Side-chain changes in an antibody Fv designed against a Methanomicrobiales DGC domain protein

Target, a DGC domain protein from Methanomicrobiales: MAFTVVACSGISSTGKLTAQTGTALLHRCGGQIEACVGARAAALEDAVRHADRILILDGCEDCCGMKKVRALGVEPDLHVVATACGIKKRGMDDPQYAEIECLAAAVRAAMGECRK

Starting antibody Fv: VH: EVQLVESGAEVKKPGASVKVSCKASGYTFTDHFMHWVRQAPGQRLEWMGWIYPAKGTTKYSQKFQDRVTITRDTSASTAYMELSSLRSEDTAIYYCARRPEFREGGVVYYSRGVLGYWGQGTLVTVSS VL: QSALTQPASVSGSPGQSITISCTGTSSDVGYGDYVSWFQQHPGKAPKLMLYDVSKRPSGVSSRFSGSKSGNTASLTISGLQAEDEADYYCSSTTRQRDIVFGGGTKLTVL

Computed backbone of the complex, before any changes:
């Protein structure tokens, strides 16, 4: 069973990080991830309701992706928060490559443990 | 510590309604779905539905959808389950229950249909 | 609402192992790995013993193990003890995320 990633996709550094990391994961892990959708996208509800498994990728404790998905009446399978993984919120700065790799690694590790 | 404390036992006549409360503490009430499950004497557990307290959104099992209403009061951190048009077969213990979180660092792992925190149960007796 | 099928009762002697089955359909037990097991002593709320077929929450003895094949899940209790005497319920979810419970199994420790 593959994951649909819901990325918070906010304008903060960690919000932008979720969008870029979700895209990178979709291209690199196509066997485990079948889709990546933004939490504000028009397609969110359709994507969530058709997903086998849902991974929420939030930038910070505001948890905007989680809130959007729960508001649709859906409980996710996995929730990763970038700031809880040690990535600092840096205002509206662009994501750094090292941050993308760090968050992607955390997500890949979580998906492997979740599948067991 | 997560605690779910339910209202006291009730005795009702057929045709009446009952409203059971479930006061939550030890976590942010609006962040988690609250489930309701009942158990008739000597019988299996039956899932009745859930509420997402932040929005008041509900889902009901098909068996109960015509008679159950689940609500909440976010200022009181309390969920309510109301069952109408009571019959003798509605005599049961009614539980509120919440899904646990399994946390490893910055990752929260959820499992579907897992109920890890339970209220103490409210006995509702329906008799003429 | 569908019910999952469990044996009505099982028994064993202290120190033995027993297995309780839980049979559903491809729409619940056979869909994903979303099977949980609950222990219930008389007058008490259910206690979660296993989730995701075989995972133990913190504080649950390794004597409790689980497996699944097709539409049938199993709970195995090894090294039976007197306090294991209780009712045991399985649960699963549908693709629509409805929760379905089994009929329950009374375990007697002889």
């Amino acid at each position: 069973m593959a994951f649909t990633v819901v990325a918070c996709s906010g304008i903060s550094s960690t919000g932008k990080l979720t969008a870029q990391t979700g895209t990178a994961l979709l291209h690199r892990c196509g066997g485990q991830i079948e889709a990546c959708v933004g939490a504000r996208a028009a397609a969110l509800e359709d994507a969530v309701r058709h997903a086998d498994r849902i991974l929420i990728l939030d930038g910070c404790e505001d948890c905007c992706g989680m809130k959007k998905v729960r508001a649709l009446g859906v409980e996710p399978d996995l929730h990763v928060v970038a700031t809880a993984c040690g990535i600092k919120k840096r205002g509206m700065d662009d994501p750094q490559y090292a941050e993308i790799e760090c968050l992607a690694a955390a997500v890949r590790a979580a998906m492997g443990e979740c599948r067991k | 510590e997560v605690q779910l404390v339910e209202s006291g036992a009730e005795v009702k006549k057929p045709g009446a309604s009952v409203k059971v409360s479930c006061k939550a503490s030890g976590y942010t009430f609006t962040d988690h779905f609250m489930h309701w499950v009942r158990q008739a004497p000597g019988q299996r557990l039956e899932w009745m539905g859930w509420i997402y307290p932040a929005k008041g959104t509900t889902k009901y099992s098909q068996k109960f959808q015509d008679r159950v209403t689940i609500t909440r009061d976010t200022s009181a951190s309390t969920a309510y389950m109301e069952l109408s048009s009571l019959r003798s077969e509605d005599t049961a213990i009614y539980y509120c229950a919440r899904r646990p979180e399994f946390r490893e660092g910055g990752v929260v792992y959820y499992s579907r249909g897992v109920l890890g925190y339970w209220g103490q149960g409210t006995l509702v007796t329906v008799s003429s | 609402q569908s019910a999952l099928t469990q044996p009505a009762s099982v028994s064993g002697s202290p120190g033995q192992s027993i297995t309780i089955s839980c049979t559903g359909t491809s729409s619940d037990v056979g869909y994903g790995d979303y099977v949980s097991w609950f222990q219930q002593h008389p007058g008490k709320a259910p206690k979660l013993m296993l989730y995701d077929v075989s995972k133990r929450p913190s504080g649950v003895s390794s004597r409790f193990s689980g497996s699944k094949s097709g539409n049938t899940a199993s709970l195995t209790i090894s090294g039976l003890q007197a306090e294991d005497e209780a009712d045991y319920y399985c649960s699963s979810t549908t693709r629509q995320r409805d929760i379905v419970f089994g009929g329950g199994t009374k375990l007697t420790v002889l």

The site on the target centred on a helix carrying M66, R70 and A71, the loop from G73 to D77, and the strand from L78 to V81, with M1, D52 and the helical residue A110 nearby. Binder residues are marked HC (heavy chain) or LC (light chain), unmarked residues belong to the target, and numbering is sequential along each chain. All structures and effects described here were computed from predictions of the complex, and none was measured.

In the starting design, CDR-H1 and CDR-H2 covered the end of the helix and the beginning of the loop. CDR-H3 ran alongside the strand, pairing the backbones of HC G106, HC V108 and HC Y110 with those of V81, H79 and D77. Salt bridges linked HC R99 to E75, HC R112 to D77 and LC R95 to D52. Each mutant was made from and compared with the template, meaning the best design up to that point.

HC T57I gave a predicted gain and became the template. The threonine in CDR-H2 had only grazed A71, whereas isoleucine rested against it. An alanine side chain offers only a methyl group, so a larger, nonpolar partner probably covered it better.

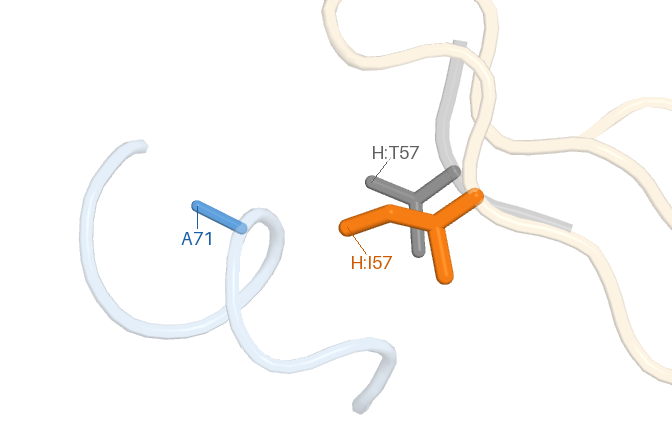
HC T57I beside target A71, with the old side chain in gray, the new one in orange and the target in blue. Only one of the repeated predictions is pictured each time, with dashes for its possible hydrogen bonds; some don't hold up in repeat predictions, and the text doesn't count them.

HC F33Y led to a predicted loss. The phenylalanine had lain across R70, G73, V74 and E75, where the helix runs into the loop. Tyrosine kept most of this packing and formed hydrogen bonds to the backbone of R70 and V74, while LC Y34 gained one to D77. The added bonds may not have repaid the cost of removing water from a hydroxyl and fitting it into a close contact.

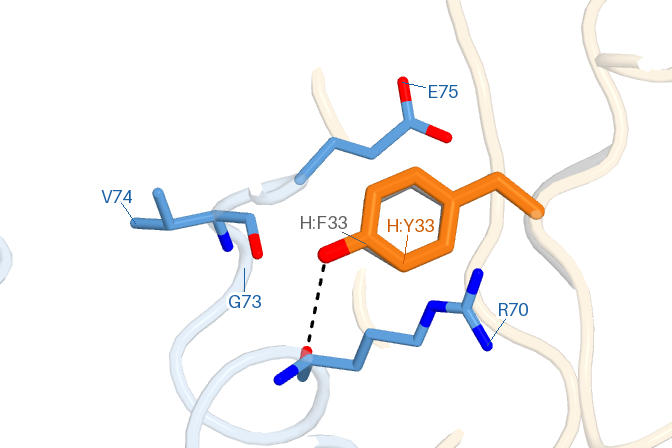
HC F33Y with target R70, G73, V74 and E75.

Combining HC V108T with HC R112Y produced a large predicted loss. HC T108 preserved the backbone bond to H79. HC R112, however, had paired with D77 and bonded to the backbone of D52, and tyrosine replaced these interactions with packing against E75. HC Y52 also left A71, although HC Y110 reached H79 and LC R97 picked up the D52 backbone. Removing a positive charge from an acidic patch was a plausible cause, but the two changes were not tested separately.

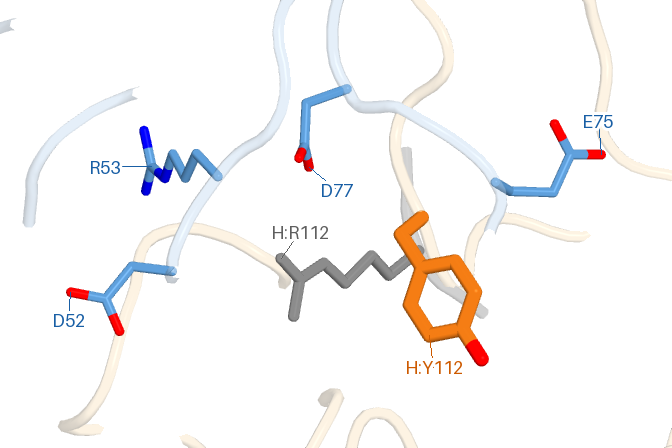
HC R112Y with target D52, R53, E75 and D77.

The mutant carrying HC F33V, HC Y52Q, HC Y110W and LC G32Y showed a large predicted loss. Of the surface covered by HC F33, valine retained only E75. HC Q52 gave up R70 and A71 for contact with G73 and a hydrogen bond to E75. HC W110 spread onto L78 and H79 but lacked the tyrosine's hydrogen bond to R70, and LC Y32 met M1 more fully than glycine had. Although HC D31 gained a salt bridge to R70, HC W50 lost G73, HC I57 lost A71 and HC Y109 lost A110. The pattern suggested that the aromatic cover over the helix end had loosened.

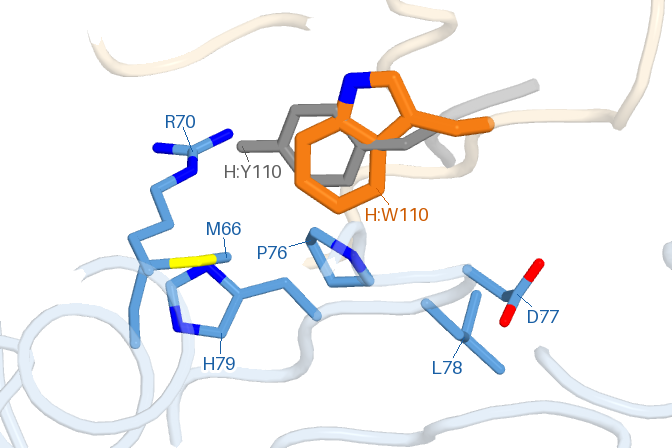
HC Y110W with target M66, R70 and P76 to H79.

A predicted loss followed HC R99T together with LC Y31P. The short, neutral threonine hardly reached E75, the arginine's salt-bridge partner, and proline gave up the tyrosine's contact with M1. LC Y34 also left M1, HC Y110 stopped packing against D77, and the salt bridge from LC R95 to D52 disappeared. A new one between LC D33 and R53 apparently did not compensate.

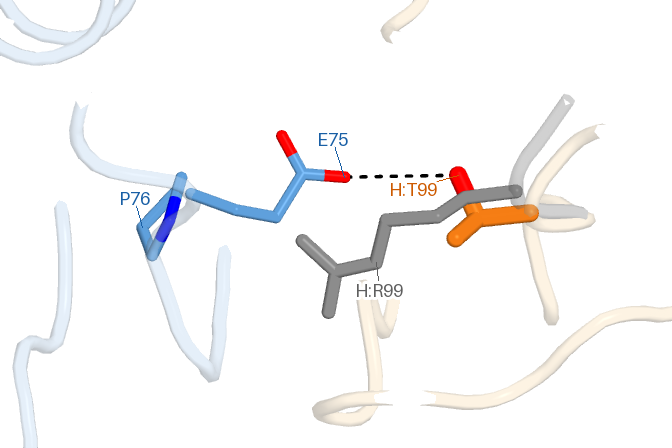
HC R99T with target E75 and P76.

HC Y109T, HC Y110R, LC R95S and LC R97M together caused a large predicted loss. In the template, HC Y109 had covered L78 and A110, while HC Y110 lay against M66, P76 and D77 and bonded to R70. LC R95 had paired with D52, and LC R97 had engaged V74 and the E75 backbone. The mutant could not be placed reliably on the target, so its contacts were unknown. Stripping aromatic packing and light-chain polar contacts at once may have left too little to define the fit.

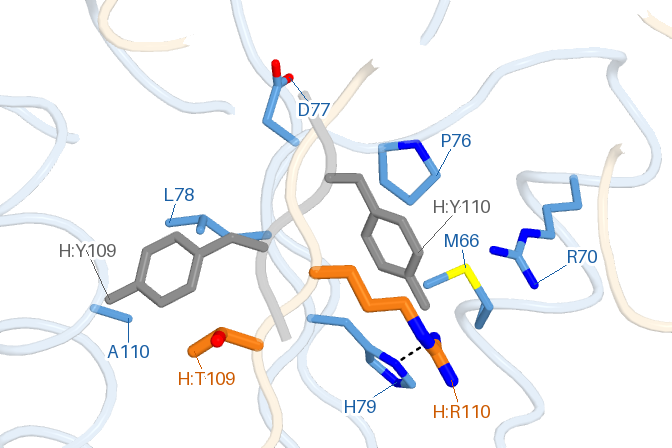
HC Y110R and HC Y109T with target M66, R70, P76 to H79 and A110.

With HC K55R, HC R99Y, HC V107I and HC Y109R, predicted binding was essentially unchanged, and the template was kept. HC R55 still touched A71, and HC I107 held A110 but not V80. HC Y99 lost the salt bridge to E75 while remaining against that residue. HC R109 preserved the contacts with L78 and A110 and added a hydrogen bond to the A110 backbone. Elsewhere, HC Y110 reached E75 and LC Y34 bonded to D77. Either these bulky replacements were adequate substitutes, or their effects cancelled.

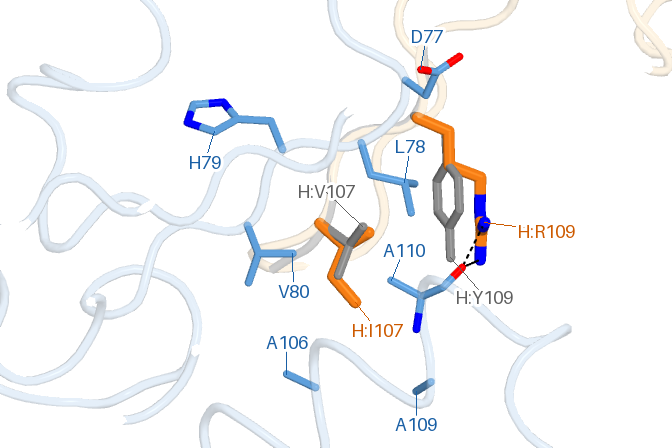
HC Y109R and HC V107I with target D77 to V80, A106, A109 and A110.

The set of HC K55I, HC E104R, HC V107S and LC Y34F brought a predicted gain, and all four changes joined HC T57I in the template. HC E104 had had no stable partner, whereas arginine reached E113. HC I55 and LC F34 kept the contacts with A71 and M1, respectively, using less polar side chains. HC S107 largely withdrew from V80 and A110, and HC Y109 also left A110. Better charge matching near E113 and nonpolar partners for alanine and methionine were both reasonable explanations, though neither was isolated.

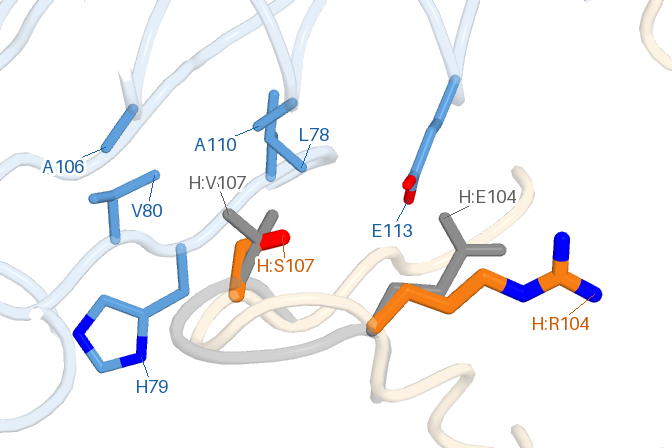
HC V107S and HC E104R with target L78 to V80, A106, A110 and E113.

On its own, HC V108Y resulted in a predicted loss. The backbone bond to H79 persisted, and HC Y109 and HC Y110 gained contact with A110 and H79, so the contacts did not explain the result. The compact valine may simply have fitted this strand pairing better than a large ring.

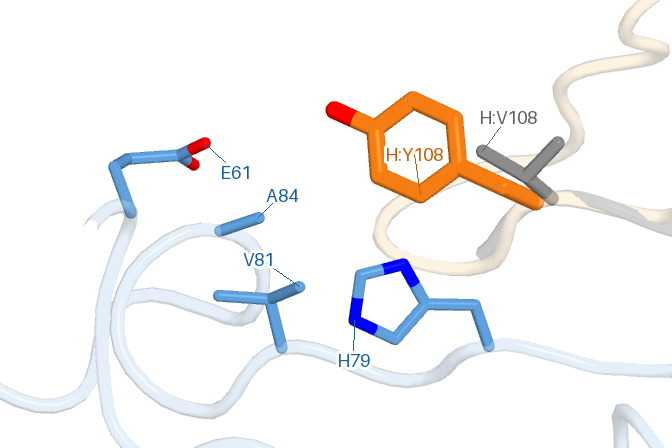
HC V108Y with target E61, H79, V81 and A84.

For HC F33S with HC I55V, the prediction was a large loss. Serine formed a hydrogen bond to E75 but abandoned the ring's broad contact with R70, G73 and V74. The shorter HC V55 no longer reached A71, and HC Y52 lost that residue too. HC G106 regained its backbone bond to V81, but uncovering the helix end probably mattered more.

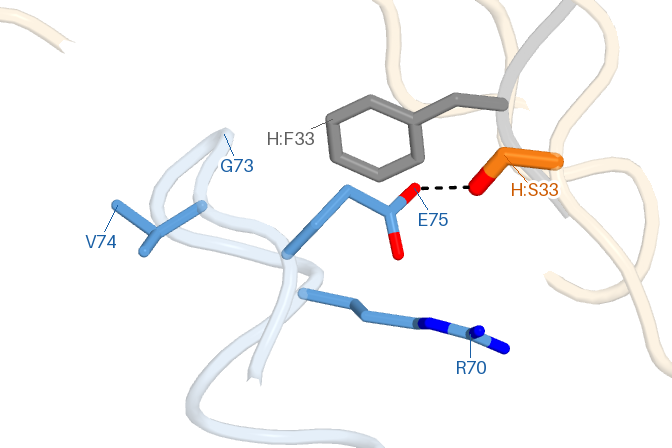
HC F33S with target R70, G73, V74 and E75.

Introducing HC I57Q, HC G106L, HC Y109I and LC Y31W gave a large predicted loss. HC Q57 traded packing against A71 for a hydrogen bond to the G73 backbone. HC L106 reached C85, which glycine had only brushed, and HC I109 kept L78 but lost C114. LC W31 stayed on M1 without the tyrosine's hydrogen bond to D52, and HC R104 shifted from E113 to A110. Given the earlier effect of HC T57I, removing that isoleucine probably contributed.

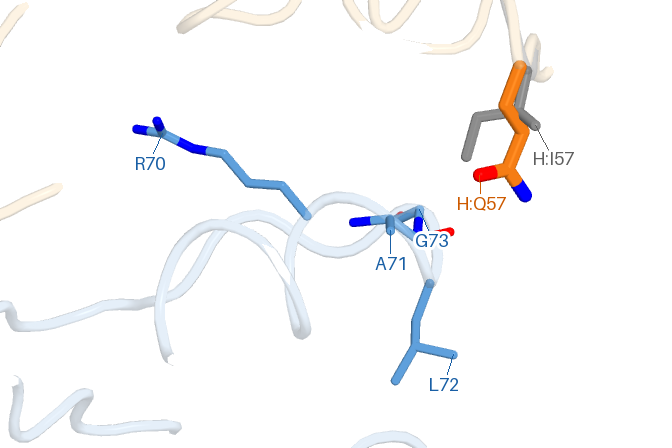
HC I57Q with target R70, A71, L72 and G73.

HC G106Q paired with HC Y110L yielded a predicted loss. Leucine retained the tyrosine's contacts with M66 and D77, including the backbone bond, and added P76. HC Q106 leaned on C85, and HC R104 lost E113, as it had when HC G106 became leucine. A side chain in place of this glycine may have displaced the neighbouring part of CDR-H3, although the missing aromatic ring could also have mattered.

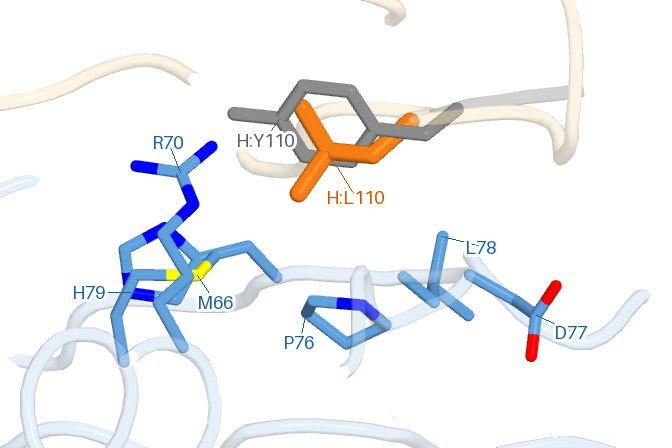
HC Y110L with target M66, R70 and P76 to H79.

Removing two hydroxyls through HC Y52F and HC Y109F led to a predicted loss. HC F52 remained on R70 but left A71, while HC F109 kept L78 and exchanged C114 for A110. Neither tyrosine had shown a hydrogen bond to the target, so the hydroxyls may instead have extended the rings' reach or helped to position them.

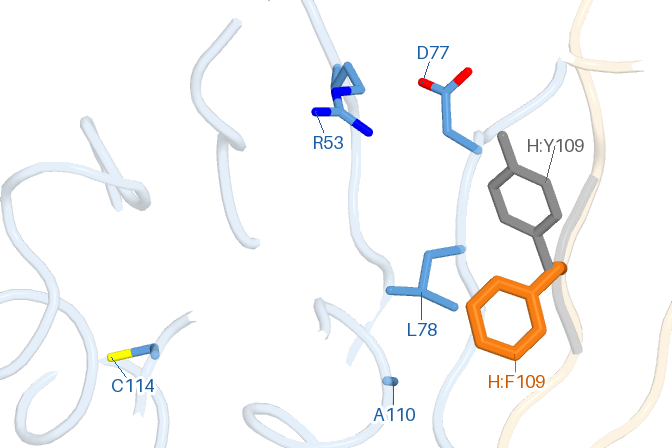
HC Y109F with target R53, D77, L78, A110 and C114.

HC H32F and HC S111P together gave a predicted gain and were carried into the template. HC F32 only skimmed R70, as the histidine had, and neither HC S111 nor HC P111 made a lasting target contact. Elsewhere, HC G106 recovered its backbone bond to V81 and LC F34 came against R53. The effect therefore seemed indirect, perhaps through proline restraining CDR-H3 or phenylalanine improving packing within the antibody.

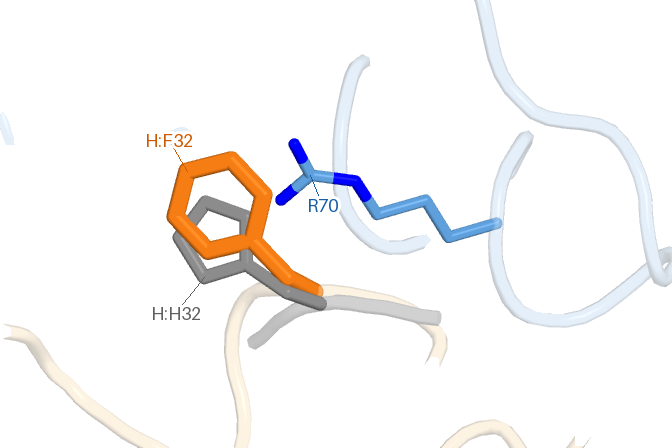
HC H32F with target R70.

The best design carried HC H32F, HC K55I, HC T57I, HC E104R, HC V107S, HC S111P and LC Y34F. It showed a large predicted gain over the start, and its interface was modelled with confidence.

Final antibody Fv: VH: EVQLVESGAEVKKPGASVKVSCKASGYTFTDFFMHWVRQAPGQRLEWMGWIYPAIGITKYSQKFQDRVTITRDTSASTAYMELSSLRSEDTAIYYCARRPEFRRGGSVYYPRGVLGYWGQGTLVTVSS VL: QSALTQPASVSGSPGQSITISCTGTSSDVGYGDFVSWFQQHPGKAPKLMLYDVSKRPSGVSSRFSGSKSGNTASLTISGLQAEDEADYYCSSTTRQRDIVFGGGTKLTVL

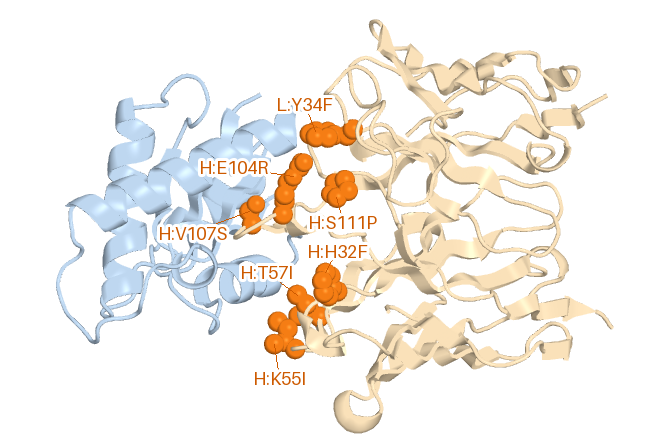
The whole final complex, with the target in pale blue, the binder in pale orange and the side chains that differ from the start as orange spheres.

Overall, the predictions favored a largely nonpolar cover over the target from R70 to V74, built from HC F33, HC W50, HC Y52, HC I55 and HC I57. The evidence was most direct for HC F33 and HC I57, where single changes were tested. Along D77 to V81, they favored backbone pairing by CDR-H3, with glycine at HC 106, valine at HC 108, and tyrosines at HC 109 and HC 110 against L78 and M66. The target's acidic residues were met by arginines, with HC R104 at E113, HC R112 and LC R97 at D77, and HC R99 at E75, although one combined mutant tolerated both HC R99Y and HC Y109R. The aromatic LC Y31 and LC F34 covered M1.

The clearest changes to avoid were an added hydroxyl at HC 33 and a bulky ring at HC 108. On the less direct evidence of combined changes, the predictions also disfavored shrinking HC F33, enlarging HC G106, replacing HC Y110, removing the arginines near D52 and D77, and trading packing around A71 for new hydrogen bonds.